# A two-helix minibinder against a DUF7674 family protein

## The target and the starting design

The target is a DUF7674 family protein from Enterobacterales; the sequence shown may be one domain of it. "DUF" marks a domain of unknown function.

Target sequence: MKNSTTNYIRVFTEKSEYIKNAVNICLEYWSPEEAPLILLFASIGKALANQFDELSDTERELLFQHVEDGMLSNDDDLATAVATGLVESIVNASNGNDELWRRIEKKLGSESQKHAIAWRNFGQ

The binder is a 67-residue minibinder whose contacts come from two helices.

Starting design: DDDDDDEVEAERIRFIESMISNLKKEIDKKEQLARSFGPDSPIYKVLMRAIEIMSRALEILEEIRDQ

Computed backbone of the complex, before any changes:
């Protein structure tokens, strides 16, 4: 795994013990095989959505801006994993909870929101 | 103990089969969504790259399972 991707993930795991635990569980599940990046990022997105109401508004702004930064990354592998792993799993975790989705949607940046809405509308 | 080793191996194979099944489902969903967009659309391009990446991971898992 690239250093830039490791540094990207660290922002989440340093700010949220819940996300750190989700990442560690995913890595252990795949061990000794390397976890596919898209699936590791899906674990992050699921944890972020599940913890949403427990985060402060400042934490939400920082973490969701970090998601948007990943969507805008010049590293194609990273941007792909954010879009198709992290963002899609946020949508999946909010399925059946329209109130949660509305609150999450307001925190998603422009590129994250475009992908999330496309994924959500397709799965409905 | 031999029984413990056999049970661990059986669980590992079941996990690999579960991973294969989940990857196939995710690939299929991404393929279906990609068909809703034109090939020049940014969403189409990122979905097709994800499908390529996941298909390589799937190939590796299927090889491990078949050993």
């Amino acid at each position: 795994m690239k250093n830039s991707t490791t540094n990207y993930i660290r922002v989440f795991t340093e700010k949220s013990e819940y996300i750190k635990n989700a990442v560690n569980i995913c890595l252990e599940y795949w061990s000794p095989e390397e976890a596919p990046l898209i699936l590791l990022f899906a674990s992050i997105g699921k944890a972020l959505a599940n913890q949403f109401d427990e985060l402060s508004d400042t934490e939400r702004e920082l973490l969701f801006q970090h998601v948007e930064d990943g969507m805008l990354s010049n590293d194609d592998d990273l941007a792909t994993a954010v879009a198709t792993g992290l963002v899609e799993s946020i949508v999946n975790a909010s399925n059946g909870n329209d109130e949660l989705w509305r609150r999450i949607e307001k925190k998603l940046g422009s590129e994250s929101q475009k992908h999330a809405i496309a994924w959500r509308n397709f799965g409905q | 103990d031999d029984d413990d080793d056999d049970e661990v191996e059986a669980e590992r194979i079941r996990f690999i089969e579960s991973m294969i099944s989940n990857l196939k489902k995710e690939i299929d969903k991404k393929e279906q969504l990609a068909r809703s967009f034109g090939p020049d659309s940014p969403i189409y391009k990122v979905l097709m790259r994800a499908i390529e990446i996941m298909s390589r991971a799937l190939e590796i898992l299927e090889e491990i399972r078949d050993q």

Every structure here is a computed model, and every effect on binding comes from a structure prediction model's scoring of the interface, not from an experiment. A variant replaces the baseline only if it ranks better; otherwise its mutations are dropped.

## The site

The site is mostly helical. At one end, the target offers Tyr29 and Trp30, a loop with Ser31, Pro32, Glu33 and Pro36, and then Ile38 and Leu39. The middle has small residues, Thr80, Ala83 and Thr84, flanked by acidic Asp76, Asp77 and Glu88. The far end is formed by His115, Ala118, Trp119 and Phe122.

In the starting design, helix 1 of the binder runs from Phe15 and Met19, near the target's Tyr29 and Trp30, to Leu33, near Trp119 and Phe122. Between them, Lys30 forms a salt bridge with Glu88. Helix 2 sets Val46 and Ala50 against the threonines, Arg49 against Asp77, and Ala57 against Pro36.

## Lys30 to Arg with Ile64 to Val

This variant is predicted to be deleterious. In the baseline, Lys30 pairs with the target's Glu88, hydrogen-bonds to the backbone of Thr84, and lies against Thr84 and Trp119. Arg30 keeps all of this except the packing against Thr84. Val64 still rests on Glu33, as Ile64 does. The bulkier arginine may fit less neatly beside Thr84, but the two mutations are not separated.

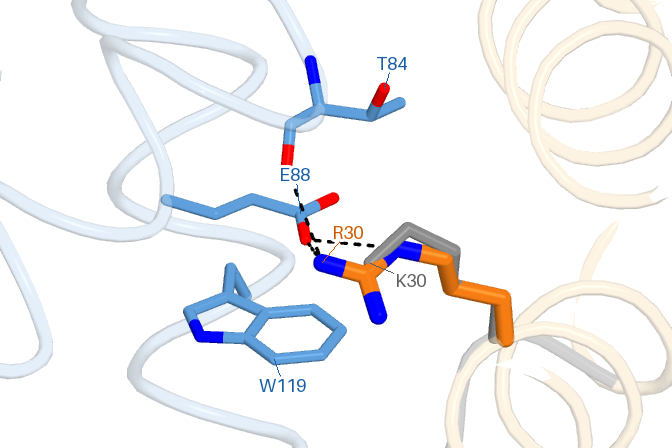
Lys30 to Arg in the binder, with the target's Thr84, Glu88 and Trp119; the old side chain is gray, the new one orange and the target's residues blue. Only one of the repeated predictions is pictured each time, with dashes for its possible hydrogen bonds; a bond that most other predictions lack is treated as absent in the text.

## Ala50 to Gln

The mutation is predicted to be strongly deleterious. Ala50 sits in helix 2, with its small side chain against the target's Thr84. With Gln50, the model no longer settles on a trustworthy placement of the binder, so no new contacts can be read. A likely reason is size: glutamine is much longer than alanine, and polar as well.

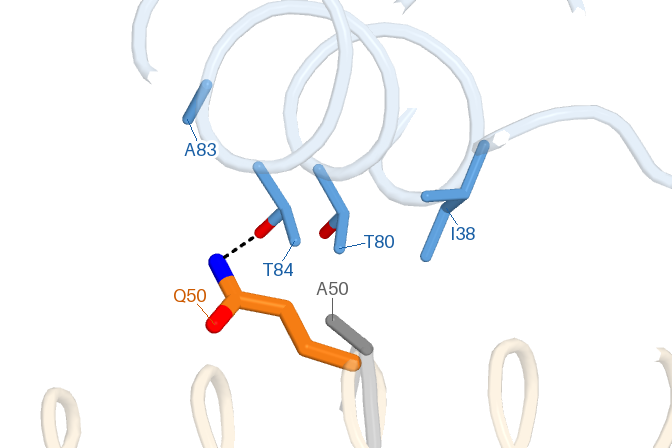
Ala50 to Gln, drawn with the target's Ile38, Thr80, Ala83 and Thr84.

## Arg49 to Leu with Ala50 to His

Together these mutations are predicted to be strongly deleterious. Arg49 forms a salt bridge with the target's Asp77 and lies along Thr80, while its neighbor Ala50 touches Thr84. Leu49 cannot pair with an acid, and His50 puts a ring where a methyl group was. Either change could plausibly hurt, and the variant cannot say which matters more. Again, the predicted pose is too uncertain to interpret.

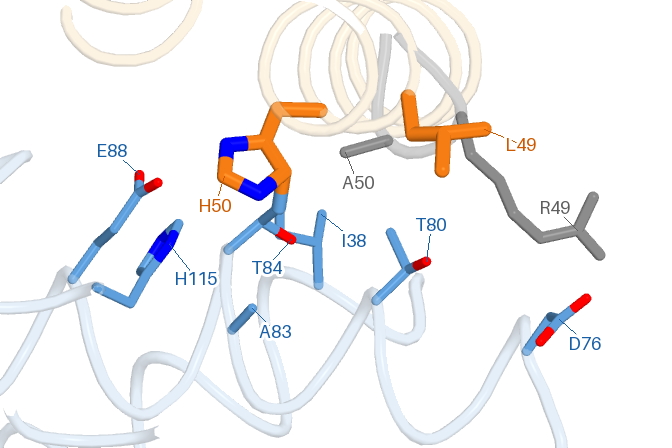
Arg49 to Leu and Ala50 to His, with the target's Asp76, Thr80, Thr84 and Glu88 among the residues drawn.

## Ala57 to Gly

Here the prediction is deleterious. Ala57, in helix 2, rests on the target's Pro36. Glycine has no side chain to put there, and the model shows no lasting contact from position 57. The lost methyl group probably accounts for at least part of the drop.

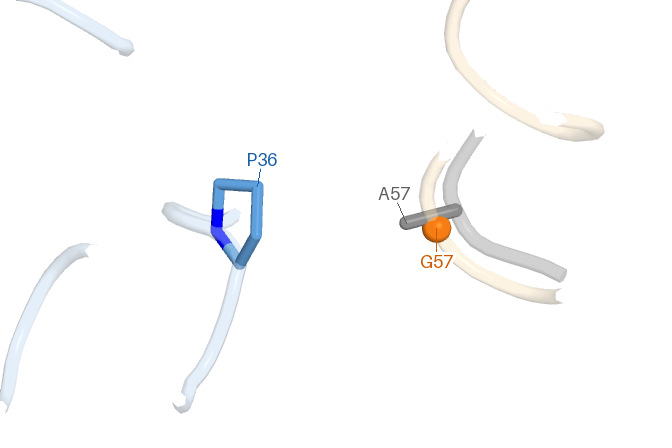
Ala57 to Gly beside the target's Pro36.

## Phe15 to Met with Lys30 to Leu

This pair is predicted to be strongly deleterious. Phe15 contacts the target's Tyr29, and Lys30 holds Glu88 and the Thr84 backbone. Methionine gives up an aromatic ring, and leucine gives up a positive charge. The loss of charge opposite Glu88 is a reasonable suspect, but the mutations come together and the model offers no dependable pose to examine.

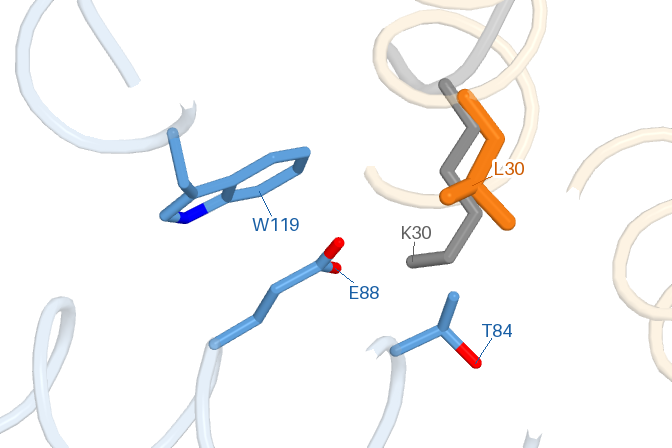
Lys30 to Leu, shown with the target's Thr84, Glu88 and Trp119.

## Lys29 to Ala with Ala57 to Arg

The variant is predicted to be strongly deleterious. Lys29, in helix 1, lies against the target's Trp119, and Ala57, in helix 2, against Pro36. Ala29 is too short to offer the same cover, while Arg57 brings length and charge to a spot that held a methyl group. The shares of blame stay open, since the binder's placement is not predicted with confidence.

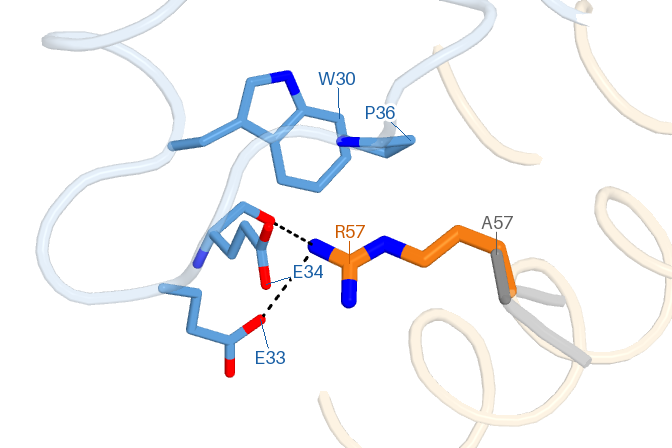
Ala57 to Arg, with the target's Trp30, Glu33, Glu34 and Pro36.

## Ala57 to Leu

This single mutation is predicted to be strongly beneficial, and the baseline now carries Leu57. Where Ala57 touches only the target's Pro36, Leu57 reaches both Pro36 and Leu39. Elsewhere, Val46 gains contact with Ala83, while Leu61 loses its contact with Trp30. The likely reason is that a larger greasy side chain covers more of a nonpolar patch.

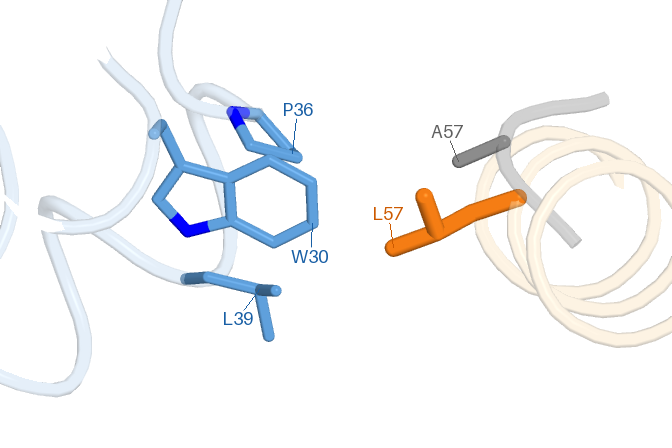
Ala57 to Leu near the target's Trp30, Pro36 and Leu39.

## Ile43 to Val with Met54 to Leu

Taken together, these mutations are predicted to be neutral. Both residues are in helix 2. Ile43 rests on the target's His115, and the shorter Val43 only grazes it. Met54 has a marginal contact with Ile38, which Leu54 makes firmer. A small loss and a small gain may cancel, though the pair cannot prove it.

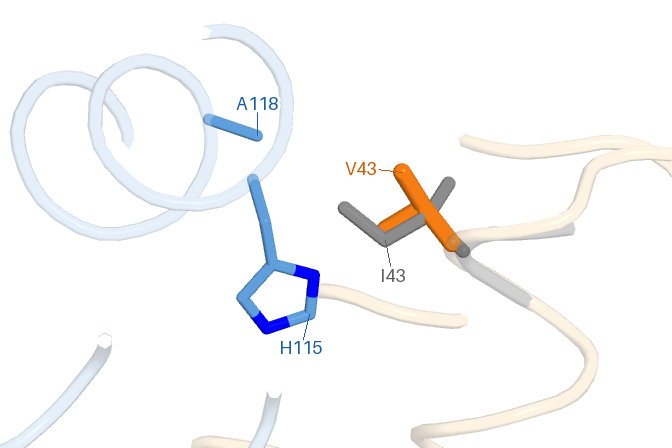
Ile43 to Val, with the target's His115 and Ala118.

## Met19 to Lys

On its own, this mutation is predicted to be deleterious. In the baseline, Met19 lies against the target's Trp30. Lys19 seems to do more: it touches Tyr29 and Trp30, hydrogen-bonds to the backbone of Trp30 and Ser31, and forms a salt bridge with Glu33. Meanwhile Phe15 loses Tyr29 and Val46 loses Ala83. Those losses may contribute, but the contact list as a whole does not explain the result.

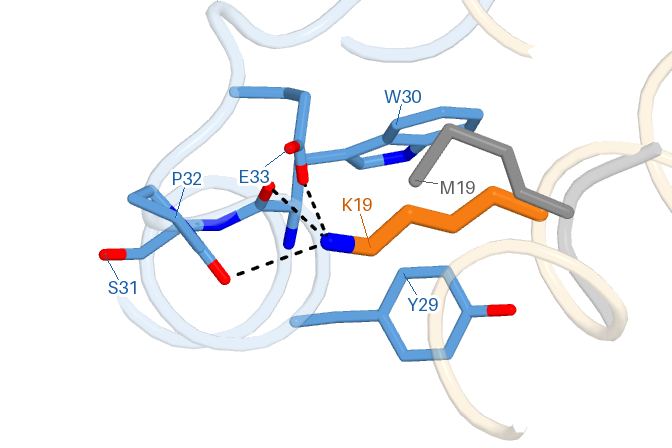
Met19 to Lys by the target's Tyr29, Trp30, Ser31, Pro32 and Glu33, with the old binder laid onto the new pose.

## Leu57 to Phe

The mutation is predicted to be deleterious. Phe57 keeps both of Leu57's contacts, with the target's Pro36 and Leu39, and adds Trp30. More contact does not mean a better rank here. The aromatic ring may be too bulky for the space that leucine fills, but the contacts alone do not show this.

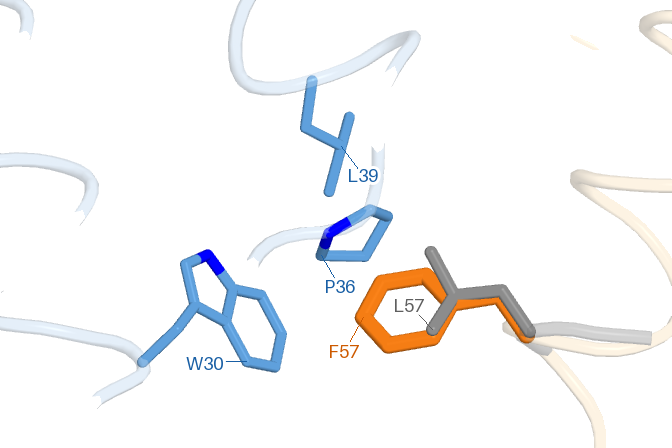
Leu57 to Phe against the target's Trp30, Pro36 and Leu39.

## Glu26 to Arg with Phe37 to Met

This variant is predicted to be neutral. Glu26, in helix 1, sits near the target's Glu88, a pairing of like charges. Arg26 removes that clash and rests on Leu39. Phe37 has a slight contact with Ala118, which Met37 does not keep. Relieving the repulsion brings no visible gain, perhaps because the two acids are not strongly opposed in the first place.

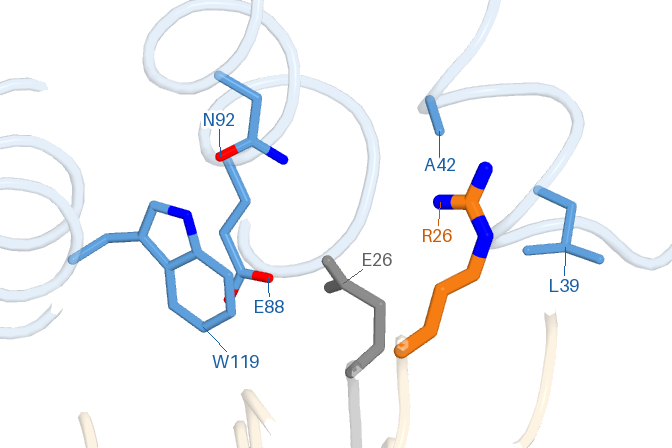
Glu26 to Arg, with the target's Leu39, Ala42, Glu88, Asn92 and Trp119.

## Val46 to Gly

The prediction is strongly deleterious. Val46, in helix 2, lies against the target's Thr80, Ala83 and Thr84. Gly46 leaves only faint contact with the two threonines, and Arg49 loses its packing against Asp76. A new contact between Glu26 and Trp119 does not make up for this. Glycine also makes helices more flexible, which may add to the loss of the side chain.

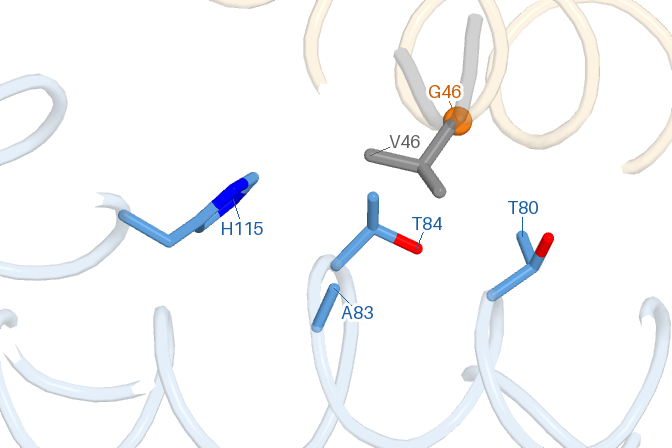
Val46 to Gly, with the target's Thr80, Ala83, Thr84 and His115.

## Met19 to Lys with Leu33 to Ala

As a pair, these mutations are predicted to be beneficial, and both enter the baseline. Lys19 touches the target's Tyr29 and Trp30 and hydrogen-bonds to the backbone of Trp30 and Ser31. Ala33 keeps Trp119 and Phe122 but gives up Leu33's contact with Ala118. Ser18 gains hydrogen bonds to Tyr29, and Leu23 gains contact with Trp30.

Since Met19 to Lys alone is predicted to be deleterious, the gain depends on having Ala33 alongside it. A smaller residue there may let helix 1 settle differently. Leu33 to Ala is not tried alone, so its separate effect is unknown.

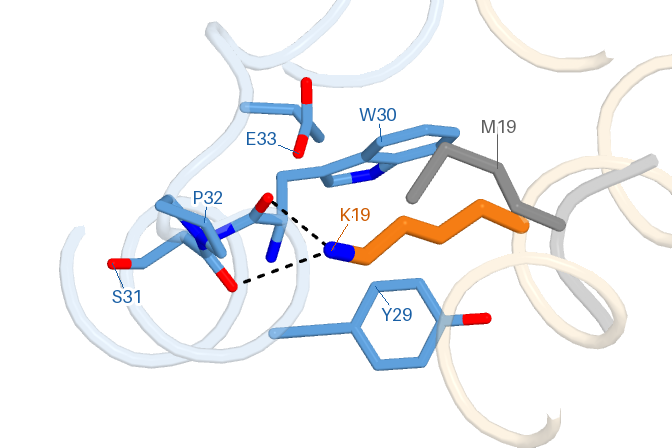
Met19 to Lys beside the target's Tyr29, Trp30, Ser31, Pro32 and Glu33, with the old binder laid onto the new pose.

## Val46 to Ala

This mutation is predicted to be neutral. Val46 rests on the target's Thr80 and Thr84, whereas Ala46 touches them lightly, along with His115. Nearby, Ile43 picks up Trp119 and Ser36 loses Phe122. Unlike glycine, alanine keeps a methyl group and favors a helix, which may be enough here.

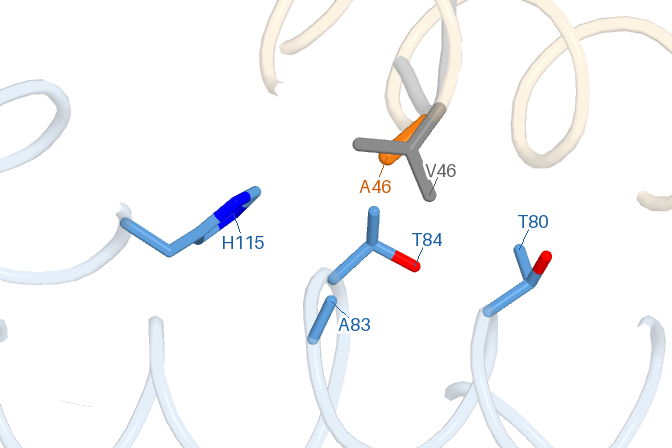
Val46 to Ala, with the target's Thr80, Ala83, Thr84 and His115.

## Ile16 to Leu with Met54 to Leu

The two mutations together are predicted to be neutral. Ile16, in helix 1, has no lasting contact with the target, and Leu16 merely brushes Glu33. Position 54 rests on the target's Ile38 with either methionine or leucine. These are swaps between greasy side chains of similar size, so a small effect is unsurprising.

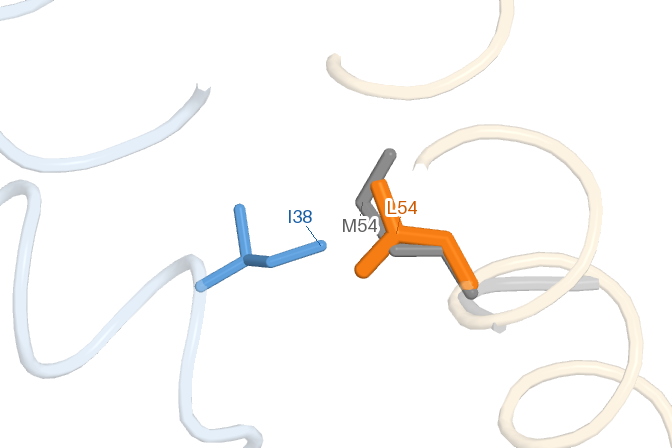
Met54 to Leu against the target's Ile38.

## Val46 to Ile with Leu61 to Tyr

This pair, too, is predicted to be neutral. Ile46 holds the target's Thr80 and Thr84 and adds Ala83. Tyr61 keeps the contacts of Leu61 with Trp30 and Glu33, and Asn22 gains Trp30. The added contacts do not improve the rank, and nothing in the model clearly says why.

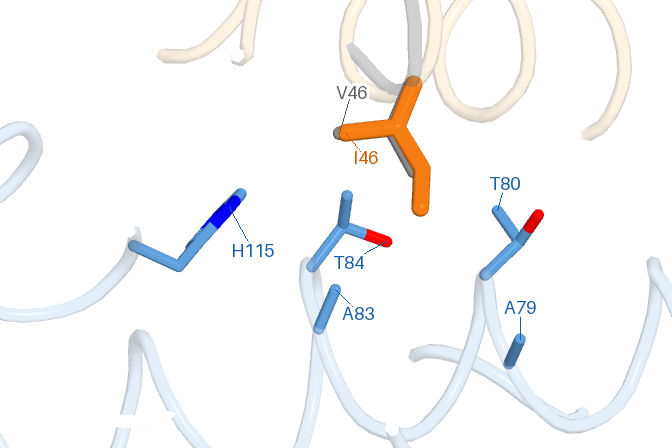
Val46 to Ile, with the target's Ala79, Thr80, Ala83, Thr84 and His115.

## Asn22 to Asp

The mutation is predicted to be neutral. Asn22, in helix 1, hydrogen-bonds to the target's Tyr29. Asp22 does the same and also lies against the ring, while the hydrogen bond from Ser18's backbone to Tyr29 disappears. The two side chains are nearly the same size and both can bond to a tyrosine hydroxyl, which fits the small effect.

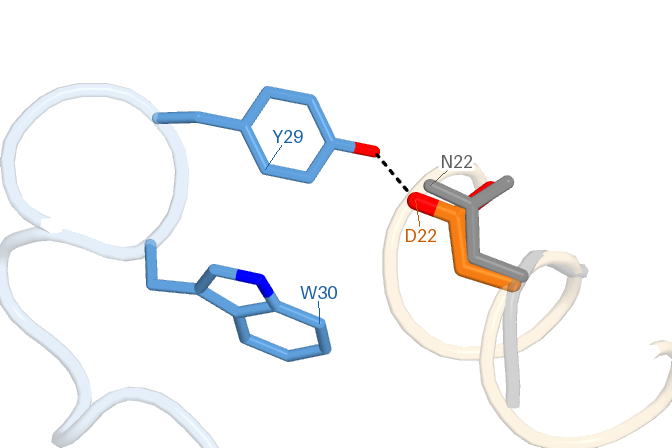
Asn22 to Asp near the target's Tyr29 and Trp30.

## Leu47 to Ala with Arg49 to Leu

Together these mutations are predicted to be deleterious. Arg49 forms a salt bridge with the target's Asp77, hydrogen-bonds to Thr80, and lies against Asp76 and Thr80. Leu49 keeps only the packing on Thr80. Leu47 has slight contacts with Thr84, Glu88 and Trp119, which Ala47 loses. The missing charge beside two acids is the likelier cause, though the pair does not isolate it.

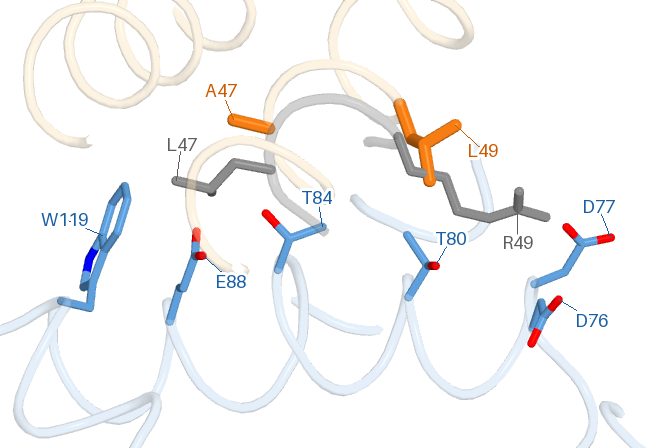
Leu47 to Ala and Arg49 to Leu, with the target's Asp76, Asp77, Thr80, Thr84, Glu88 and Trp119.

## Glu26 to His

The prediction is neutral. Glu26 rests on the target's Leu39 with its charge near Glu88. His26 keeps the contact with Leu39 and removes the like charge. As with arginine at this position, easing the repulsion brings no predicted gain, so that repulsion is probably weak.

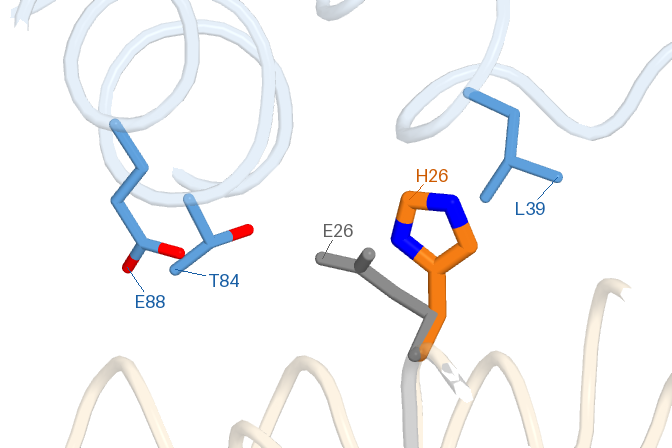
Glu26 to His, with the target's Leu39, Thr84 and Glu88.

## The final design

The best design overall carries three changes from the start: Met19 to Lys, Leu33 to Ala and Ala57 to Leu. It is predicted to be far better than the starting design, with a confidently modelled interface. Whether it binds in reality is unknown.

Final design: DDDDDDEVEAERIRFIESKISNLKKEIDKKEQAARSFGPDSPIYKVLMRAIEIMSRLLEILEEIRDQ

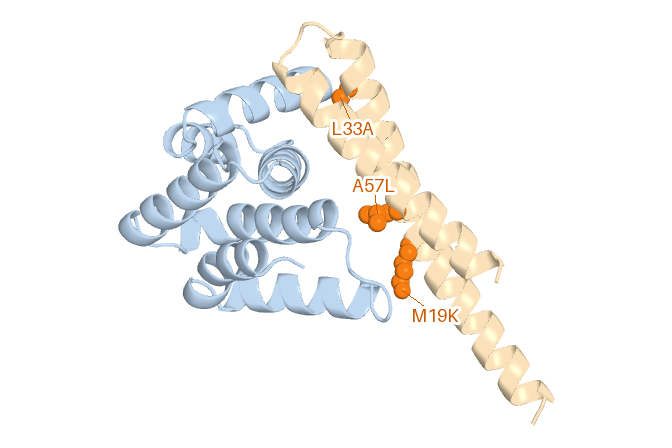
The whole final complex, with the target in pale blue, the binder in pale orange, and the changed side chains Lys19, Ala33 and Leu57 as orange spheres.

## What this target wants from a binder

The predictions favor a mid-sized greasy side chain at position 57, facing the target's Pro36 and Leu39. Leucine ranks above alanine, glycine and phenylalanine there; arginine does badly, though only alongside another mutation.

In the middle of helix 2, they favor a small residue at position 50, against Thr84. Glutamine alone is strongly disfavored, and histidine fails in a pair. Position 46 tolerates valine, alanine and, in a pair, isoleucine, but not glycine.

Positive charge appears to suit the acidic flanks: Arg49 by Asp77, and Lys30 by Glu88. Every variant that replaces either one ranks lower, even with arginine at position 30, but each also carries a second mutation, so this advice is tentative.

Near Tyr29 and Trp30, Lys19 is favored only together with Ala33. Positions 22 and 26 are forgiving, and position 54 appears to be as well.

The general caution is to avoid glycine at helix positions that touch the target, and bulk where the fit is close. A longer list of contacts is not a reliable sign of a better design: Phe57, and Lys19 without Ala33, both gain contacts and still rank lower.